# Nanobody Mutations at the Surface of a Pentapeptide Repeat Protein

The nanobody covered a band of loops on a pentapeptide repeat protein from Microseira wollei. This surface combined a hydrophobic patch of valine, isoleucine and methionine with neighboring aspartates and basic residues.

Target sequence: MLNNADLRNAQLDGVKLVIADLSNADLTHASWRKAKLMGAILRDSNLSGADLSYADLSDADLRNAKLVGAKLVGANLSAADLSGADLSGANLEGAELSDAKL

Starting nanobody: EVQLVESGGGQVETGGSLRLSCQASGSTSTLRLYAWFRQRPGKEREFVATITILRGSITYGSSVKGRFTISRDNAKSTVYLQMNSLKPEDTAVYYCYARLRDGVSWGQGTQVTVSS

In silico complex, binder last:
């Protein structure tokens, strides 16, 4: 369980956290390149400045997440729930958004 | 509220197969994904497999990949775990899990015992 975790600046590239509870976590500037986060709960988390490039975030719960300036290049966000998320300045180049809720 | 009821556990010999089922009831329109977890004797509960409701996307834990298959039947609100090539190390209580729009639900668990 990683809800409310402080993982600022963490090096988490390639980690496997499928369906993990990361709600309310502080993940600012963390590196999550190629992470496996399918179905993860990231509700109310702070991912500002994080690098999620090529991460699998399919079916993730990202409601009200802060993604300000986040790198989401090539990320899989299919069927993710981004309702209320702050994507200001985020880089979504090449991201997969089929069935995502914005 | 969603209730989960597992079935299909039991005892089999090494190399055998079992199929677990888990039926959801209640507010099943809120279901987002199913998963199976297990708790082996003396170990913490561990992830086995997951499948999403909308897209059918599947992930397996490394210890079961290639031997177990998760599937679901959305019309019956049911998730399955086909367990093949069973080893004594697979002996555990297996738990059904569902993530809902705004919560989670756990089954009570079903015992699987794999004898030598």
């Amino acid at each position: 369980m990683l809800n409310n975790a402080d993982l600022r600046n963490a090096q988490l590239d390639g980690v496997k956290l499928v369906i993990a509870d990361l709600s309310n976590a502080d993940l600012t500037h963390a590196s999550w390149r190629k992470a496996k986060l399918m179905g993860a709960i990231l509700r109310d988390s702070n991912l500002s400045g994080a690098d999620l490039s090529y991460a699998d975030l399919s079916d993730a719960d990202l409601r009200n997440a802060k993604l300000v300036g986040a790198k989401l290049v090539g990320a899989n966000l299919s069927a993710a729930d981004l309702s209320g998320a702050d994507l200001s300045g985020a880089n979504l180049e090449g991201a997969e958004l089929s069935d995502a809720k914005l | 509220e969603v209730q989960l009821v597992e079935s299909g556990g039991g005892q089999v010999e090494t190399g055998g197969s079992l199929r677990l089922s888990c039926q959801a009831s209640g507010s099943t329109s809120t279901l987002r994904l199913y998963a199976w977890f297990r708790q082996r004797p003396g170990k913490e509960r561990e992830f086995v497999a997951t499948i999403t409701i909308l897209r059918g996307s599947i992930t397996y834990g490394s210890s079961v990949k290639g031997r177990f298959t998760i599937s679901r039947d959305n019309a019956k609100s049911t998730v399955y775990l086909q367990m093949n090539s069973l080893k004594p190390e697979d002996t555990a209580v297996y738990y059904c899990y569902a993530r809902l729009r705004d919560g989670v639900s756990w089954g009570q668990g079903t015992q699987v015992t794999v004898s030598s």

All structures and outcomes came from computational modelling of the interface, with no experimental measurement. Numbering runs sequentially along each chain and follows no antibody scheme. Mutations always refer to the binder, and each mutant was built on and compared with the best design so far.

## CDR2 and the hydrophobic patch

I58S+T59E outperformed the starting design in silico by a wide margin. Binder T59 had rested against target V18, whereas the longer E59 also reached target M38, despite bringing its negative charge near target D56. Binder S58 brushed M38, where I58 had made no lasting contact. Broader coverage of the patch may have explained the gain, and both mutations were carried forward.

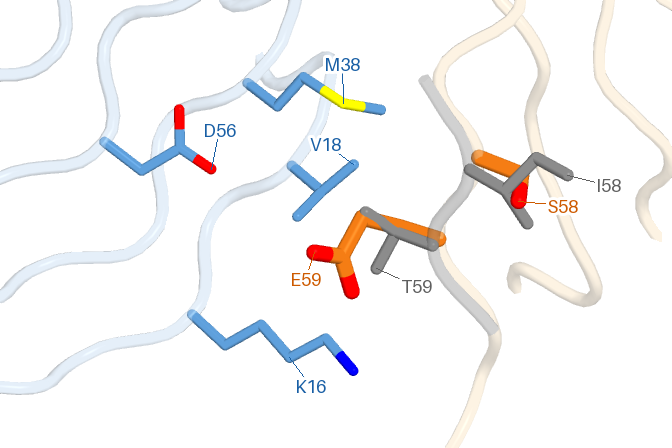
I58S+T59E near target V18, M38 and D56, with old side chains gray, new ones orange and target residues blue. Each close-up shows one of several predicted models, with close polar atoms joined by dashes; a bond that most other predictions lack is treated as absent in the text.

L33F+S58T underperformed in silico. Binder F33 kept the leucine's contact with target I19 and added G39, while T58 still only grazed target M38. Binder E59 gained salt bridges to target K16 and K36, but binder R99 lost its hydrogen bonds to the backbone of I19 and G39, perhaps crowded out by the ring.

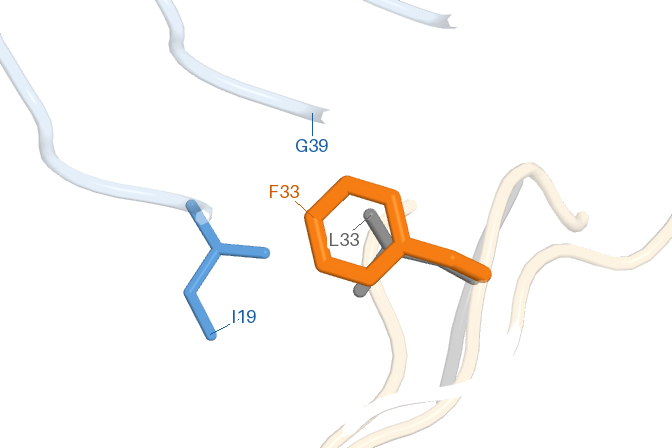
L33F beside target I19 and G39.

S57R+E59W+R99K underperformed heavily. Binder R57 formed a salt bridge with target D56 and a hydrogen bond with target S58, and K99 traded a backbone hydrogen bond at target I19 for one at target D59. Binder W59 touched target M38 but lost V18, so the new polar contacts came with poorer coverage of the patch.

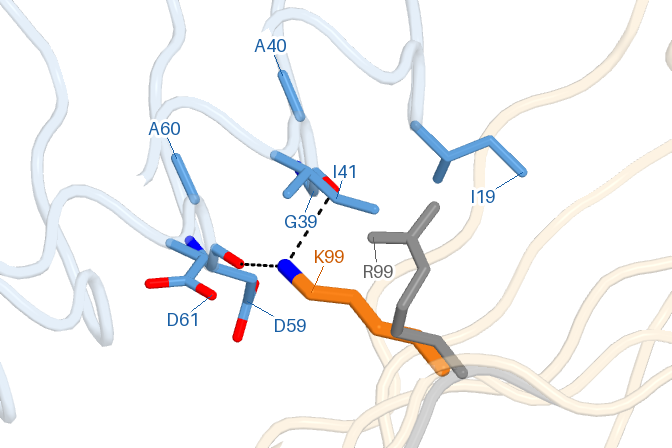
R99K near target I19, G39, I41 and D59.

With L33R+T52V+L54T, the design again underperformed. Binder R33 stayed against target I19 and paired with target D59. However, V52 lost the threonine's contact with target M38 and scarcely reached D59, T54 lost the leucine's light contacts, and binder E59 slipped off target V18. The added salt bridge apparently could not offset looser CDR2 packing.

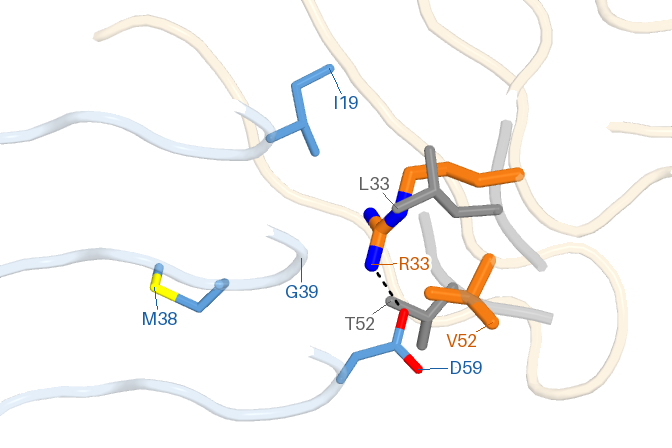
L33R+T52V near target I19, M38 and D59.

## The charged borders

R55K+R99V underperformed by a large margin in silico. Binder K55 preserved the salt bridge to target D99 but lost the arginine's packing against target S78 and A79. Binder V99 still met target I41, but its hydrocarbon side chain could not hydrogen-bond to the target backbone. Either loss could have contributed.

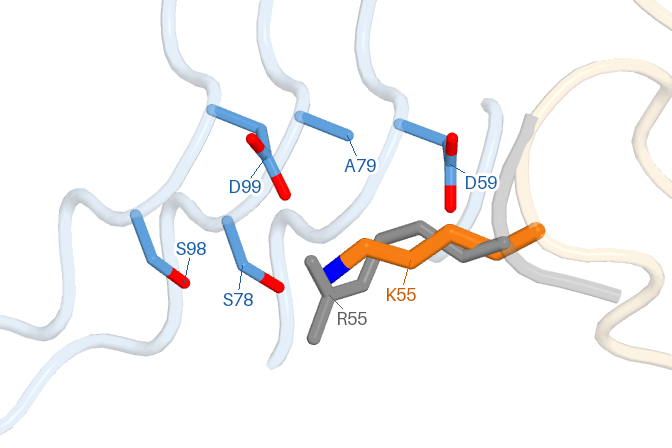
R55K near target S78, A79 and D99.

S58I+D102E performed on a par with the best design so far and was not adopted. Binder I58 skimmed target M38 as serine had, and E102 kept the salt bridge to target R63 while adding one to R43. Because restoring isoleucine had no evident cost, E59 seemed the likelier source of the earlier gain.

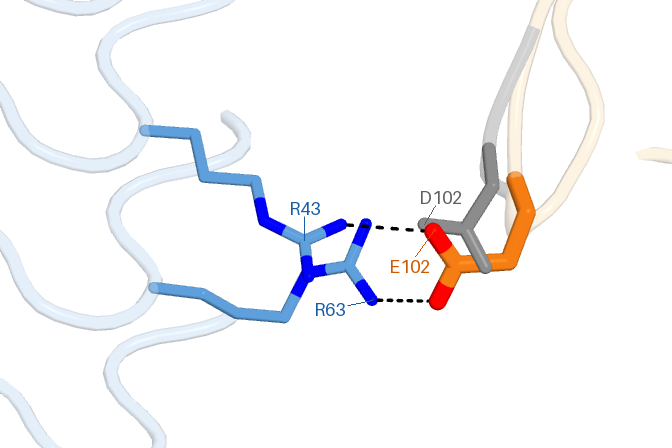
D102E beside target R43 and R63.

## Around target M38 and I19

T52K+S58Y+E59S underperformed severely, and the complex could not be modelled reliably. All three original binder residues had touched target M38. Enlarging two and shortening the third may have spoiled that fit, although no new contacts could be read.

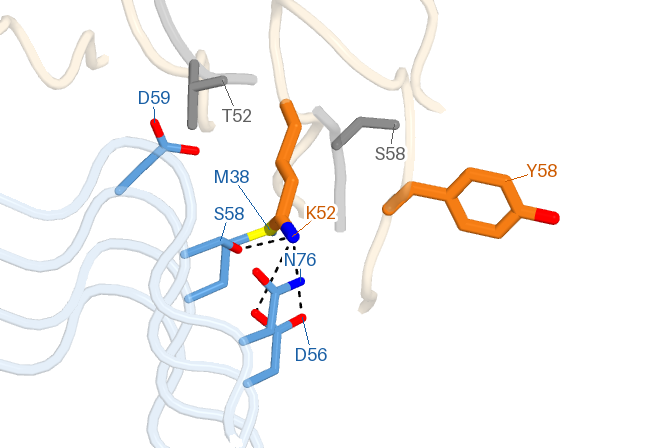
T52K+S58Y near target M38, D56 and D59.

L33Q+S58Y+R99T also underperformed greatly, leaving the nanobody's placement uncertain. A polar glutamine replaced the leucine against target I19, and a short threonine replaced the arginine that had bonded to the target backbone. The tyrosine shared with the preceding mutant was another suspect.

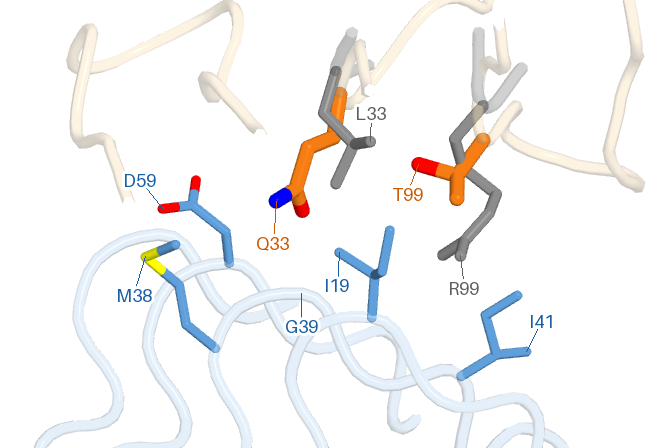
L33Q+R99T near target I19, G39 and I41.

For L33I+S57T+D102R, the outcome was plain underperformance. Binder I33 still contacted target I19, and T57 settled against target M38, but binder R99 lost its bond to the I19 backbone. The clearest chemical cost was at binder position 102, where a salt bridge to target R63 became an encounter between positive charges.

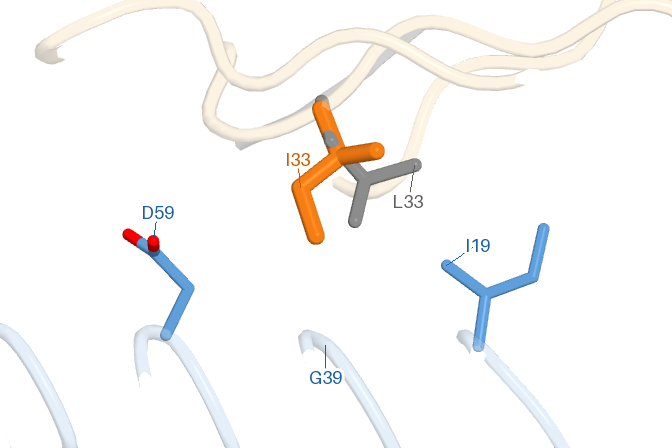
L33I near target I19, G39 and D59.

## CDR3 and the CDR2 turn

S57A+G103Y+V104I outperformed the best design so far in silico and was carried forward. Binder A57 kept only a light touch on target M38, Y103 made no persistent contact, and I104 grazed target I41. Elsewhere, binder R55 exchanged its salt bridge to target D99 for one to target D59 and a hydrogen bond to target S58, while binder Y97 returned to target I19. The benefit may therefore have been indirect.

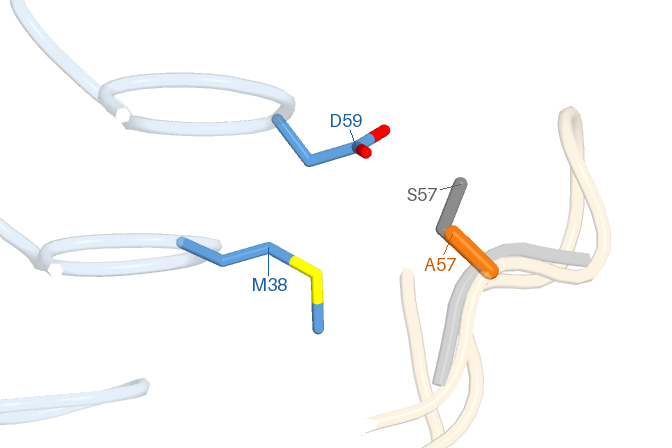
S57A beside target M38 and D59.

T50S+T52N+L54D underperformed drastically, yielding no dependable model of the complex. Binder T50, T52 and L54 had lain against target I19, D59 and D99, respectively. The mutations removed nonpolar surface and put an acid near a target aspartate, both plausible costs.

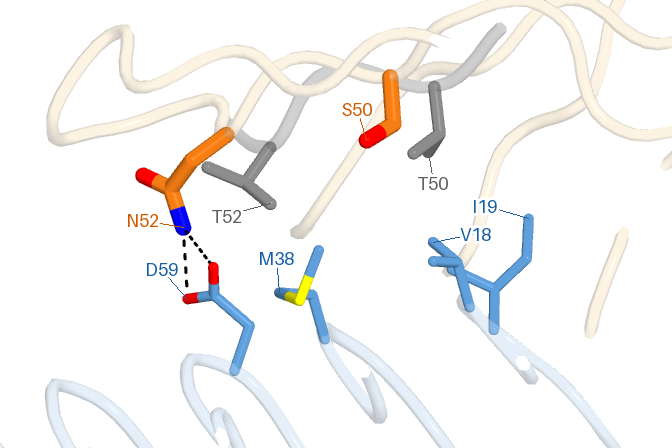
T50S+T52N near target I19, M38 and D59.

L31I+A57E+E59T underperformed markedly. Binder position 31 stayed out of contact, and E57 only brushed target M38. Binder T59 retained target V18 but lost M38, while binder R55 lost its contacts with target S58, S78 and A79. The result fitted a need for glutamate's reach at position 59, although the extra acid near the target's aspartates may also have hurt.

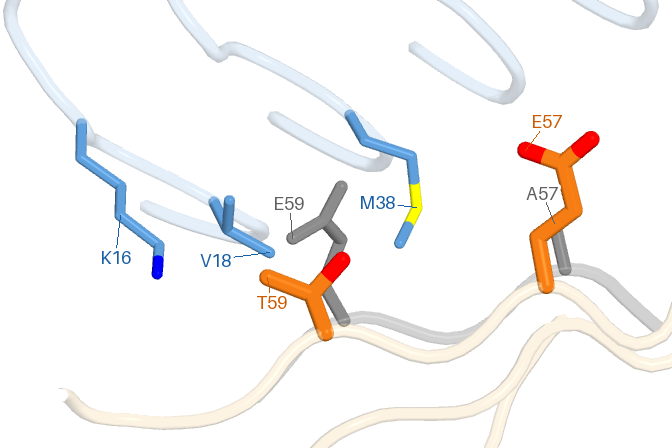
A57E+E59T near target K16, V18 and M38.

## Where CDR1 meets CDR3

L33G+Y97H+R99I underperformed by a wide margin, and no trustworthy binding arrangement emerged. Binder L33 and Y97 had both enclosed target I19. Removing one side chain and making the other smaller probably opened that pocket, while I99 could not reproduce the arginine's hydrogen bonds.

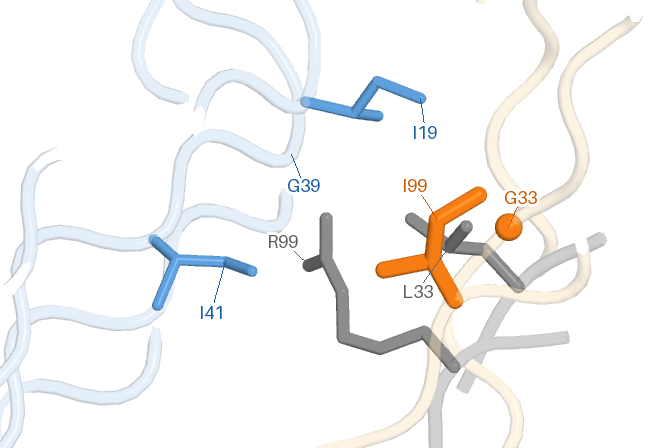
L33G+R99I near target I19, G39 and I41.

R32Q+R99N outperformed the best design so far in silico, and both mutations were kept. Binder Q32 gave up faint contacts with target A79 and D81. Binder N99 lost the hydrogen bonds to target I19 and G39 and only skimmed I41, while the backbone of binder R101 gained a hydrogen bond to target R43. These contacts did not readily explain the gain, but they showed that R99 was dispensable in this setting.

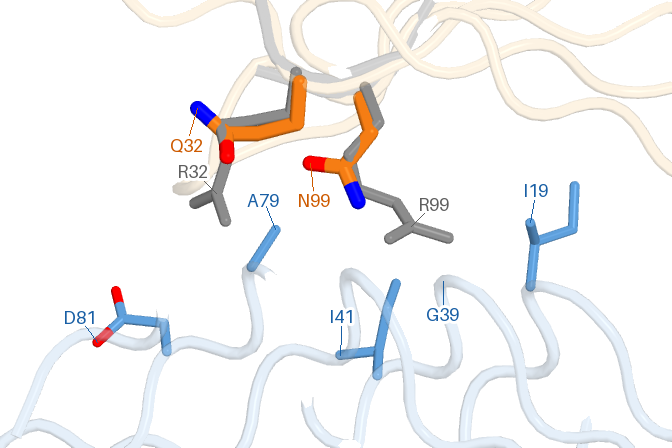
R32Q+R99N near target I19, G39, I41, A79 and D81.

## The CDR2 strand and target D56

S58Y+E59T underperformed sharply, with no reliable placement on the target. Binder S58 and E59 had both touched target M38. Threonine at position 59 had allowed a defined complex before, whereas no mutant containing Y58 had, suggesting that the bulky ring was disruptive.

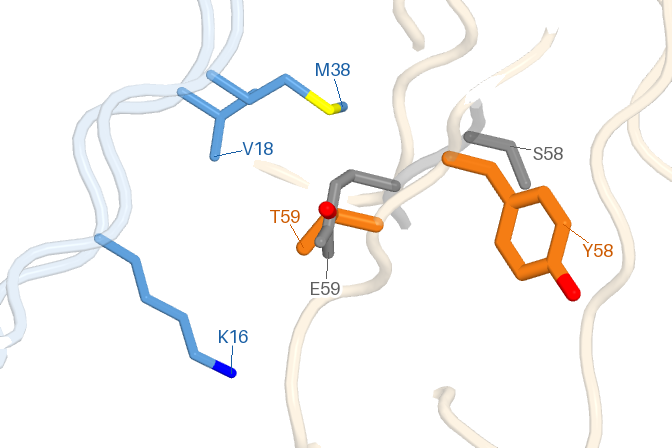
S58Y+E59T near target K16, V18 and M38.

A57R+D102E underperformed in silico. Binder E102 kept the salt bridge to target R63, and R57 pressed against target M38 and bonded to target D56 and S58. However, binder R55 lost its bonds to target S58 and D59, gaining one to S78. Since D102E had appeared harmless earlier, competition between the two arginines was a plausible cause.

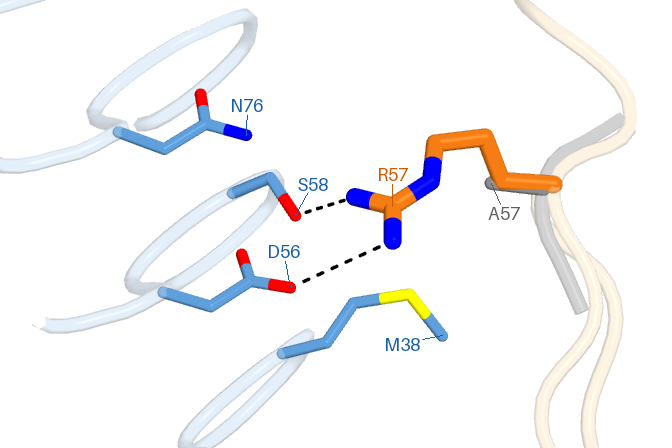
A57R near target M38, D56 and S58.

## The assembled interface

The best design overall carried R32Q+S57A+I58S+T59E+R99N+G103Y+V104I. It far outperformed the starting nanobody in silico, and its interface was predicted with confidence.

Final nanobody: EVQLVESGGGQVETGGSLRLSCQASGSTSTLQLYAWFRQRPGKEREFVATITILRGASEYGSSVKGRFTISRDNAKSTVYLQMNSLKPEDTAVYYCYANLRDYISWGQGTQVTVSS

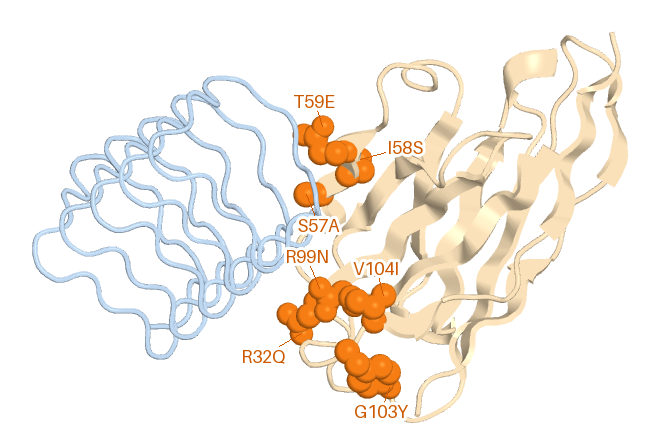
The final complex, with the target pale blue, the binder pale orange and side chains that differ from the start as orange spheres.

The predictions favored a close, largely nonpolar enclosure of target I19 by binder L33, F37, F47, T50 and Y97. Binder F47 and E59 covered target V18, with E59 extending to M38. Every mutant that replaced L33 or E59 underperformed, although each carried other mutations too.

Around this core, the models favored threonine at binder position 52 against target D59, and arginine at 55 bonding to target S58 and D59. On the basic border, they favored an acid at binder position 102 facing target R63, while binder R101 paired with target D81 and bonded through its backbone to R43 and R63. A small residue at binder position 57 and asparagine at 99 accompanied improvements, though neither was tested alone.

The predictions argued against tyrosine at binder position 58, arginine at 57, a positive charge at 102, and any thinning of the pocket around target I19. Above all, they favored preserving the fit over the hydrophobic patch, since extra salt bridges alone did not ensure stronger predicted binding.